A helical minibinder against a Nitrospira DUF3426 protein

The surface this binder covered was mostly a stretch of strands, where aromatic side chains lay among acidic ones, together with parts of nearby loops. It belonged to a DUF3426 domain-containing protein from an unclassified Nitrospira.

The target sequence was: MGNFIWGIILTFGVLAYVGSHDQSDASARVDQVHSDYDFGVVNGEPDAGVVVKGTITNVGQQGTIRVKVHLSTSEGEWDREQNVVFRAGERKELRWFFHEPTVNVSNVQSRVSASP

The 93-residue minibinder started as: SEIEDVVDEFFDAMKGNDADKMKKYFDKIVKLIMAGASEKDLKKALEKNLPGIDVEKLVEEINEALKEAGGDEKLFRQLLKALIVDAYKESKQ

Backbone model:
């Protein structure tokens, strides 16, 4: 007798619930953004590059917020994207590490945008 | 000494991949170096924490970064971060 039960829990009710959950009532507010050349971790190892930190608050109902980060520097521009689940009213500080800039980087500017 | 204690804490944080603690102790290292902390004590702390590294050369590079920065703390911080990461990576090879 197997110890793992492969019950099919998918029903029309479950599918309807999943579809209803995809209608996001989350509402993102980006509270703070700052970036600087800093330490980060890449694949379990410390590194140095540009770190962008963004504080985001969900001012709506629980849902997934898509966060996009654009980094613009003297050495180029790069993007990161992340989907994050926020509870109603939850505030999170998120971090993105950009390994692409070198120690010679200047004019570091970042934008964080967040949408359901 | 203060610089030795803070350098120890910084490398402990680095080994644990604790970016927030690394930043906290790194900020203190920068302030101490720019305030004229003992080069002898700095060298001793780096030797302890970076086995196999030519620490005399590293300290020389730190002094050159101070000179290049010319009192610009932001530039010195950026140069020092790269020097420390490069040395740490080399010590782990």
């Amino acid at each position: 007798m197997g110890n793992f039960i492969w019950g099919i829990i998918l029903t029309f009710g479950v599918l309807a619930y999943v579809g209803s959950h995809d209608q996001s009532d989350a509402s993102a507010r980006v509270d703070q953004v700052h970036s600087d050349y800093d330490f980060g971790v890449v694949n379990g190892e410390p590194d140095a590059g540009v770190v962008v930190k963004g504080t985001i608050t969900n001012v709506g109902q629980q849902g997934t917020i898509r966060v996009k980060v654009h980094l613009s520097t003297s050495e180029g521009e790069w993007d990161r994207e992340q989907n994050v689940v926020f509870r109603a009213g939850e505030r999170k500080e998120l971090r993105w590490f950009f390994h692409e800039p070198t120690v010679n980087v200047s004019n570091v500017q970042s934008r964080v945008s967040a949408s359901p | 000494s203060e610089i030795e204690d803070v350098v120890d804490e910084f490398f402990d944080a680095m080994k644990g991949n604790d970016a927030d603690k690394m930043k906290k102790y790194f900020d203190k290292i920068v302030k101490l170096i720019m305030a004229g902390a003992s080069e002898k004590d700095l060298k001793k702390a780096l030797e302890k924490n970076l086995p196999g590294i030519d620490v005399e050369k590293l300290v020389e590079e730190i002094n050159e970064a101070l000179k290049e920065a010319g009192g610009d703390e932001k530039l010195f911080r950026q140069l020092l971060k790269a020097l420390i990461v490069d040395a740490y990576k080399e010590s782990k090879q």

All the structures and binding effects here were computed, and none was tested by experiment.

At the start, binder residues F10, M14, M22, F26, K81 and V85 gathered around target F39. The binder's fifth helix also reached target Y37, D38 and D47, and the loop holding V103 and V105. Let's take the mutants in order, comparing each with the working design, meaning the best one up to that point.

For the binder carrying K81→I, in helix 5, predicted association was strongly favored over the start. The lysine had formed a salt bridge with target D38 and a hydrogen bond to the backbone of Y37. Isoleucine gave those up but still lay against target Y37, D38 and F39, while binder R77 took over both polar interactions. A nonpolar side chain probably suited the aromatic neighbors better. This became the working design.

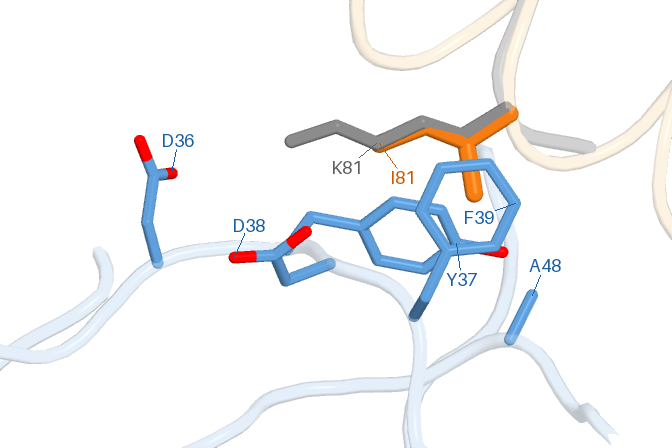
Binder K81→I beside target Y37, D38 and F39, with the old side chain gray, the new one orange and target residues blue. In every panel, a dashed line is a polar contact in that particular model; only those that persist from model to model count as bonds in the text.

It seemed from the prediction that M14→Y, in helix 1, was unfavorable to binding. Both side chains touched target F39 and P46, so the contacts offered no clear explanation. Perhaps a rigid ring fitted less easily than the flexible methionine, which stayed.

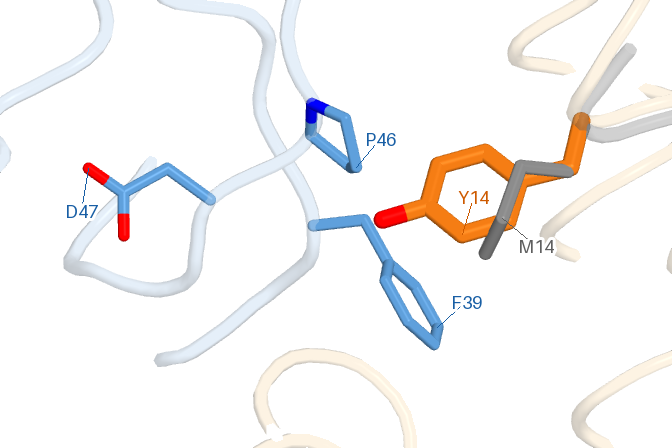
Binder M14→Y with target F39, P46 and D47.

The next change was V85→K, in helix 5, and modeled binding was about the same. Lysine kept the valine's contacts with target D47 and A48 but lost F39, which binder I84 now touched, possibly compensating. No salt bridge to D47 appeared, and valine was retained.

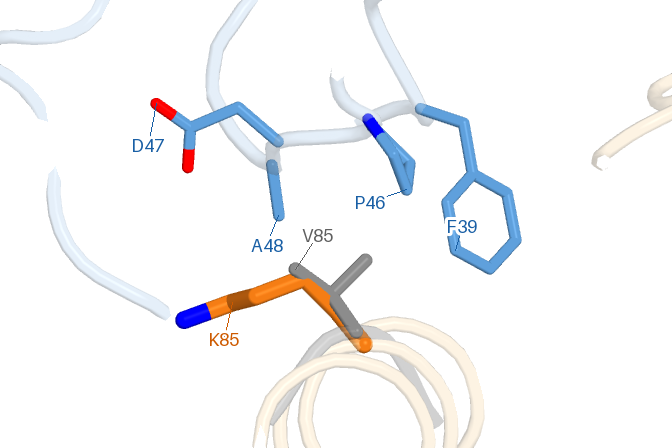
Binder V85→K with target F39, D47 and A48.

In the mutant combining E4→M and K23→E, predicted binding was enhanced. Position 4, in helix 1, had no lasting contact with the target before or after. In helix 2, K23 had none either, but glutamate formed a salt bridge with target K53, despite sitting near the like charge of D38. That bridge was the likelier cause, although neither mutation was tried alone. Both were carried forward.

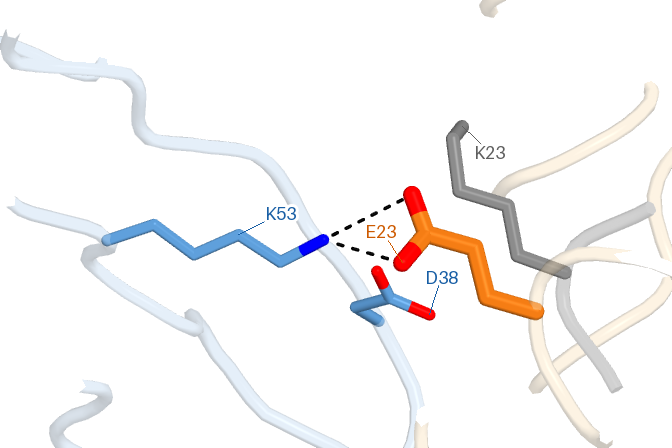
Binder K23→E with target D38 and K53.

Applied to this binder, Q78→R, in helix 5, was predicted to be detrimental. Glutamine had rested on target Y37 and hydrogen-bonded to the backbone of V103 and V105. Arginine kept all of that and added packing against V103, so lost contacts could not explain the result. Its length or charge may have fitted poorly, and glutamine stayed.

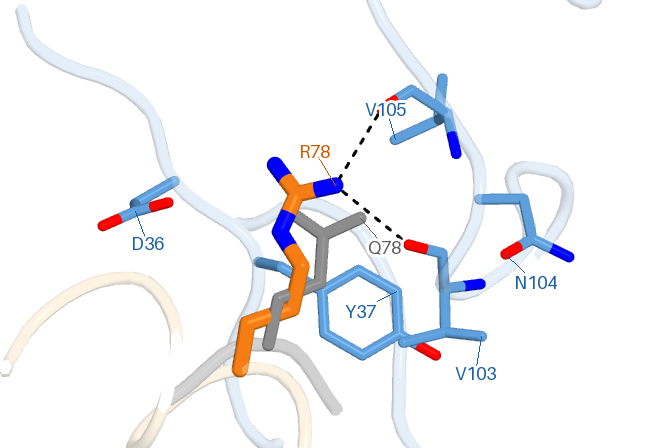
Binder Q78→R with target Y37, V103 and V105.

With Y88→W, farther along helix 5, the modeled binder held the target about as firmly. Either ring lay against target P46. Aromatic faces pair well with proline, and the larger one apparently added little, so tyrosine remained.

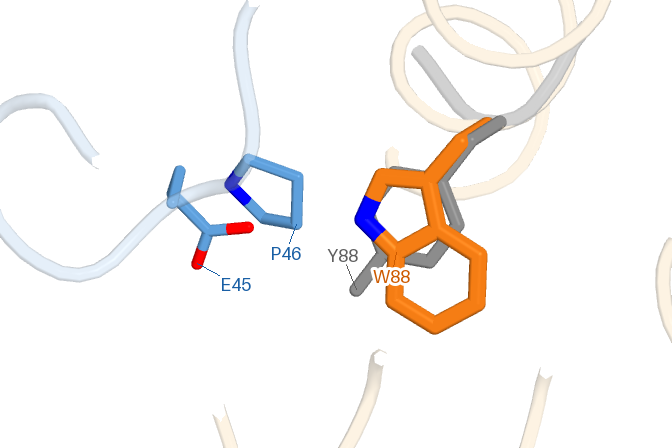
Binder Y88→W with target E45 and P46.

For the binder carrying V85→N, computed association was on par with the working design. Asparagine preserved the contacts with target F39, D47 and A48 and added a hydrogen bond to D47, while binder I84 again met F39. The new bond may only have repaid the cost of taking an amide out of water. The mutation was not kept.

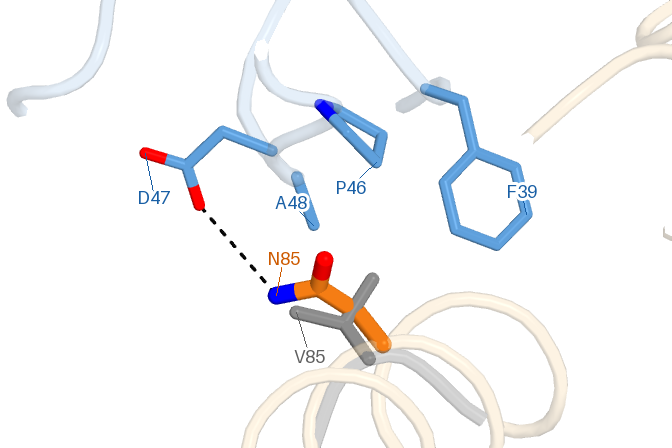
Binder V85→N with target F39, D47 and A48.

Placed in the working design, N17→D seemed inconsequential for predicted binding. Asparagine, in the loop after helix 1, had leaned on target V41, whereas aspartate only grazed V41 and G44. Binder I84 gained contact with target F39 here too. The loop contact seemed to matter little, and N17 stayed.

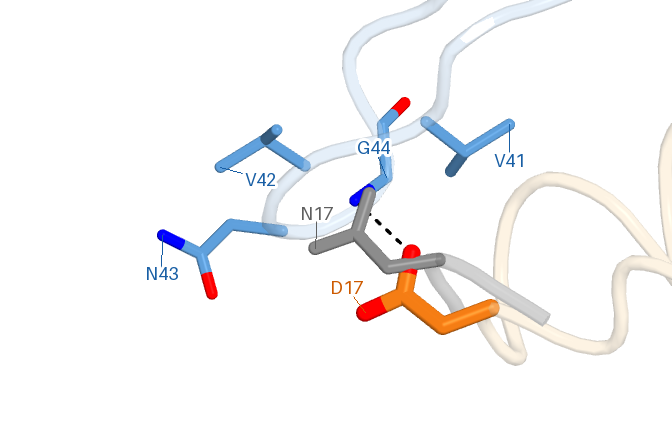
Binder N17→D with target V41 and G44.

Then came Q78→M, and the predicted outcome was a steep decline. Methionine lay against target Y37, V103 and V105, but could not reproduce glutamine's hydrogen bonds to the loop backbone. Covering those polar groups without giving them a partner was probably costly, and the mutation was dropped.

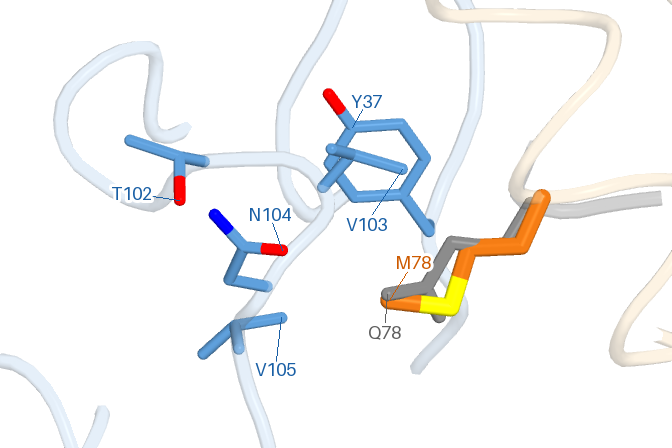
Binder Q78→M with target Y37, V103 and V105.

In mutant Q78→W, computed binding was greatly diminished. Tryptophan touched target Y37 and V105 and kept the backbone hydrogen bond to V103, but lost the one to V105. Binder R77 also lost its bond to the backbone of target Y37, suggesting that the bulky ring disturbed its neighbor. Glutamine remained.

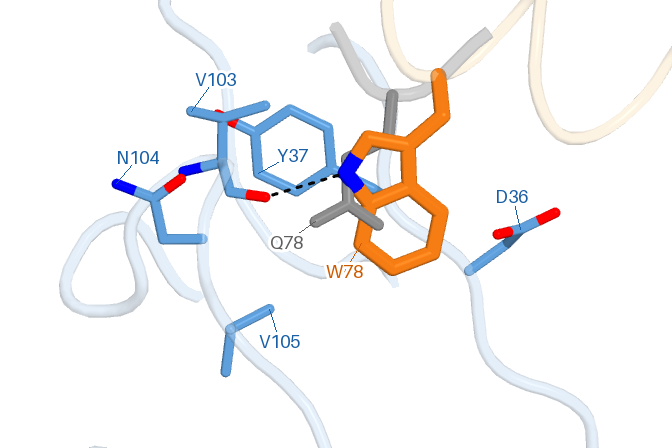
Binder Q78→W with target Y37, V103 and V105.

Applied together, N17→G and Q78→E were predicted to be highly detrimental. Glycine retained only a glancing contact with target V41. Glutamate still touched target Y37, but lost the loop hydrogen bonds and brought a negative charge near D36. Binder K74 gained a salt bridge with that aspartate, while R77 lost its bond to target Y37. Glutamate has glutamine's shape without its hydrogen-bond donor, a plausible cause, though the glycine's share was unknown. Neither was kept.

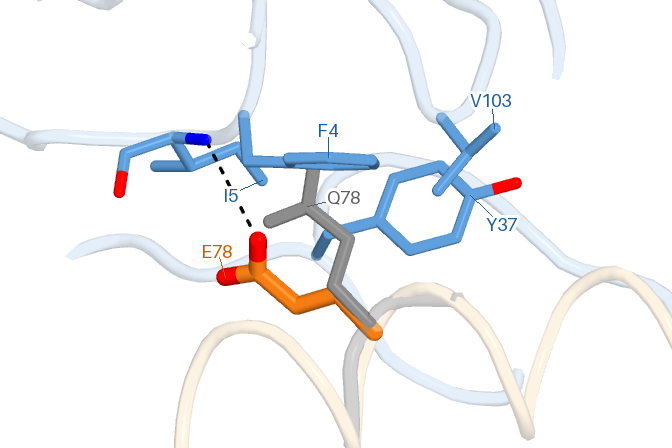
Binder Q78→E with target F4, I5, Y37 and V103, the old binder overlaid on the new pose.

With A19→V, in helix 2, the binder was expected to hold the target more firmly. Alanine had only brushed target R95, whereas valine settled against F39, G40 and R95, probably filling spare room at the edge of the nonpolar cluster. Binder R77 also gained a salt bridge with target D36. This became the working design.

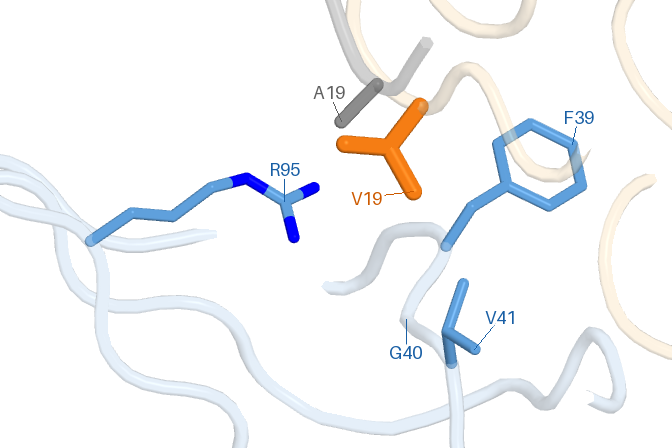
Binder A19→V with target F39, G40 and R95.

For the binder carrying R77→Y and I81→M, both in helix 5, predicted association was strongly disfavored. Arginine had formed salt bridges with target D36 and D38 and bonded to the Y37 backbone; tyrosine offered only a hydrogen bond to D38. Methionine kept isoleucine's contacts and added target A48. Elsewhere, binder V19, E23 and Q78 lost their links to target R95, K53 and V103, respectively, although new contacts formed with D36 and P46. Removing a positive charge beside the aspartates probably hurt, but the mutations were not separated, and both were dropped.

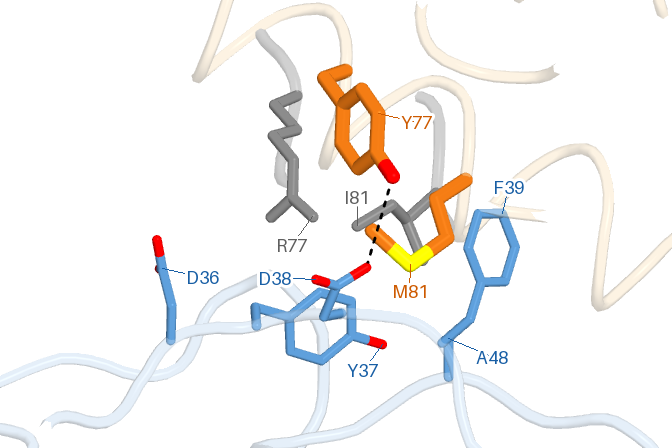
Binder R77→Y and I81→M with target D36, Y37, D38, F39 and A48.

When placed in the working design that now held V19, Q78→W seemed unfavorable to modeled binding. The ring reached target I8 as well as Y37 and V105, but again bonded only to the V103 backbone. Binder K74 replaced R77 as the partner of target D36, and binder I81 lost contact with target D38. The added packing apparently did not make up for these losses, so glutamine stayed.

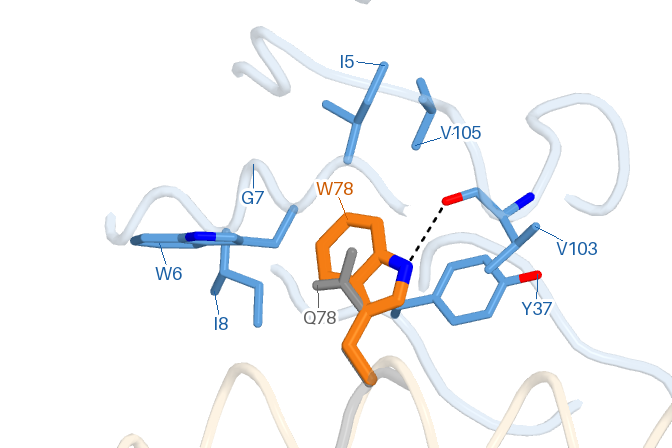
Binder Q78→W with target I8, Y37, V103 and V105, the old binder overlaid on the new pose.

Another change paired K74→N with Q78→V, both in helix 5, and the computed outcome was a decline. K74 had scarcely reached target D36, and asparagine made no persistent contact. Valine still met target Y37 but had no way to bond to the loop, and binder I81 slipped away from target D38. The missing hydrogen bonds were a likely cause, though not an isolated one. Neither mutation was retained.

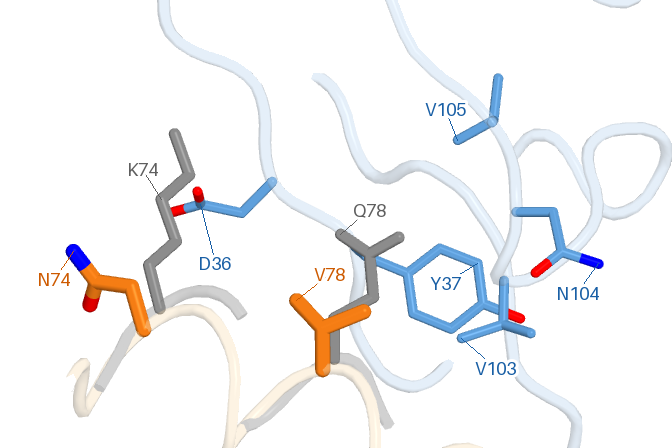
Binder K74→N and Q78→V with target D36, Y37, V103 and V105.

In mutant I81→W, predicted binding was sharply diminished. Isoleucine had fitted against target Y37, D38 and F39, but with tryptophan the binder could not be placed reliably, so there were no new contacts to interpret. The ring may have been too large for this central position, and isoleucine stayed.

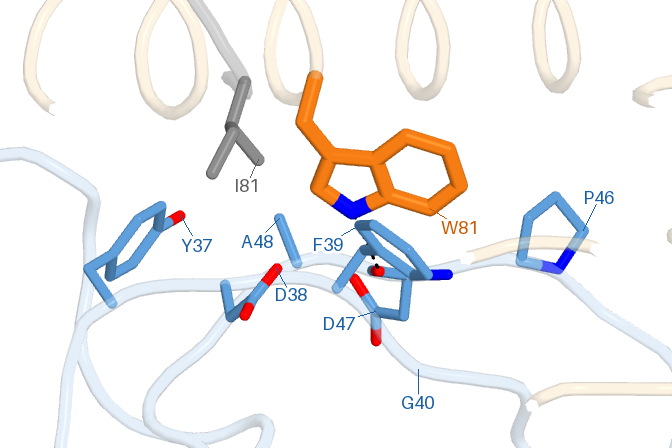
Binder I81→W with target Y37, D38 and F39.

The best design overall thus carried E4→M, A19→V, K23→E and K81→I. It was predicted to bind far better than the start, with a confidently modeled interface.

Its sequence was: SEIMDVVDEFFDAMKGNDVDKMEKYFDKIVKLIMAGASEKDLKKALEKNLPGIDVEKLVEEINEALKEAGGDEKLFRQLLIALIVDAYKESKQ

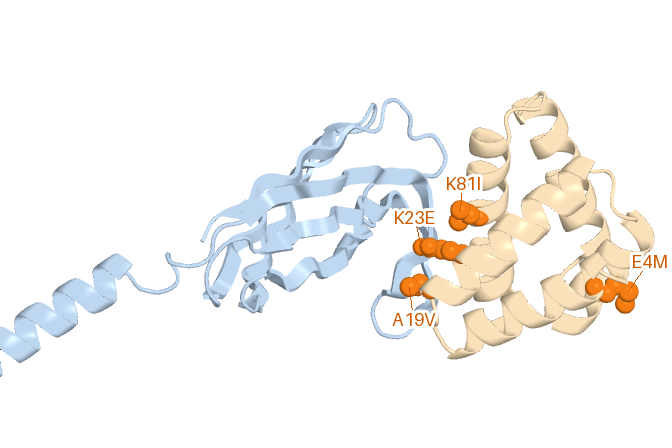
The whole final complex, with the target pale blue, the binder pale orange and side chains that differ from the start as orange spheres.

So what did this target want from a binder? The predictions favored a nonpolar cluster around target F39, including binder F10, M22 and F26, with isoleucine at 81 and valine at 19. Beside it, they favored glutamine at 78, a neutral amide bonding to the backbone of target V103 and V105; every mutant that replaced it fared worse. The preferred designs also matched charges, with binder R77 facing target D36 and D38, and binder E23 facing target K53 and R95, though the evidence for both came from paired mutations.

Binder positions 17, 85 and 88 tolerated the single substitutions tried, with no gain. What the predictions argued against was a large ring at binder position 14, 78 or 81, and trading the hydrogen bonds of Q78 for nonpolar contact.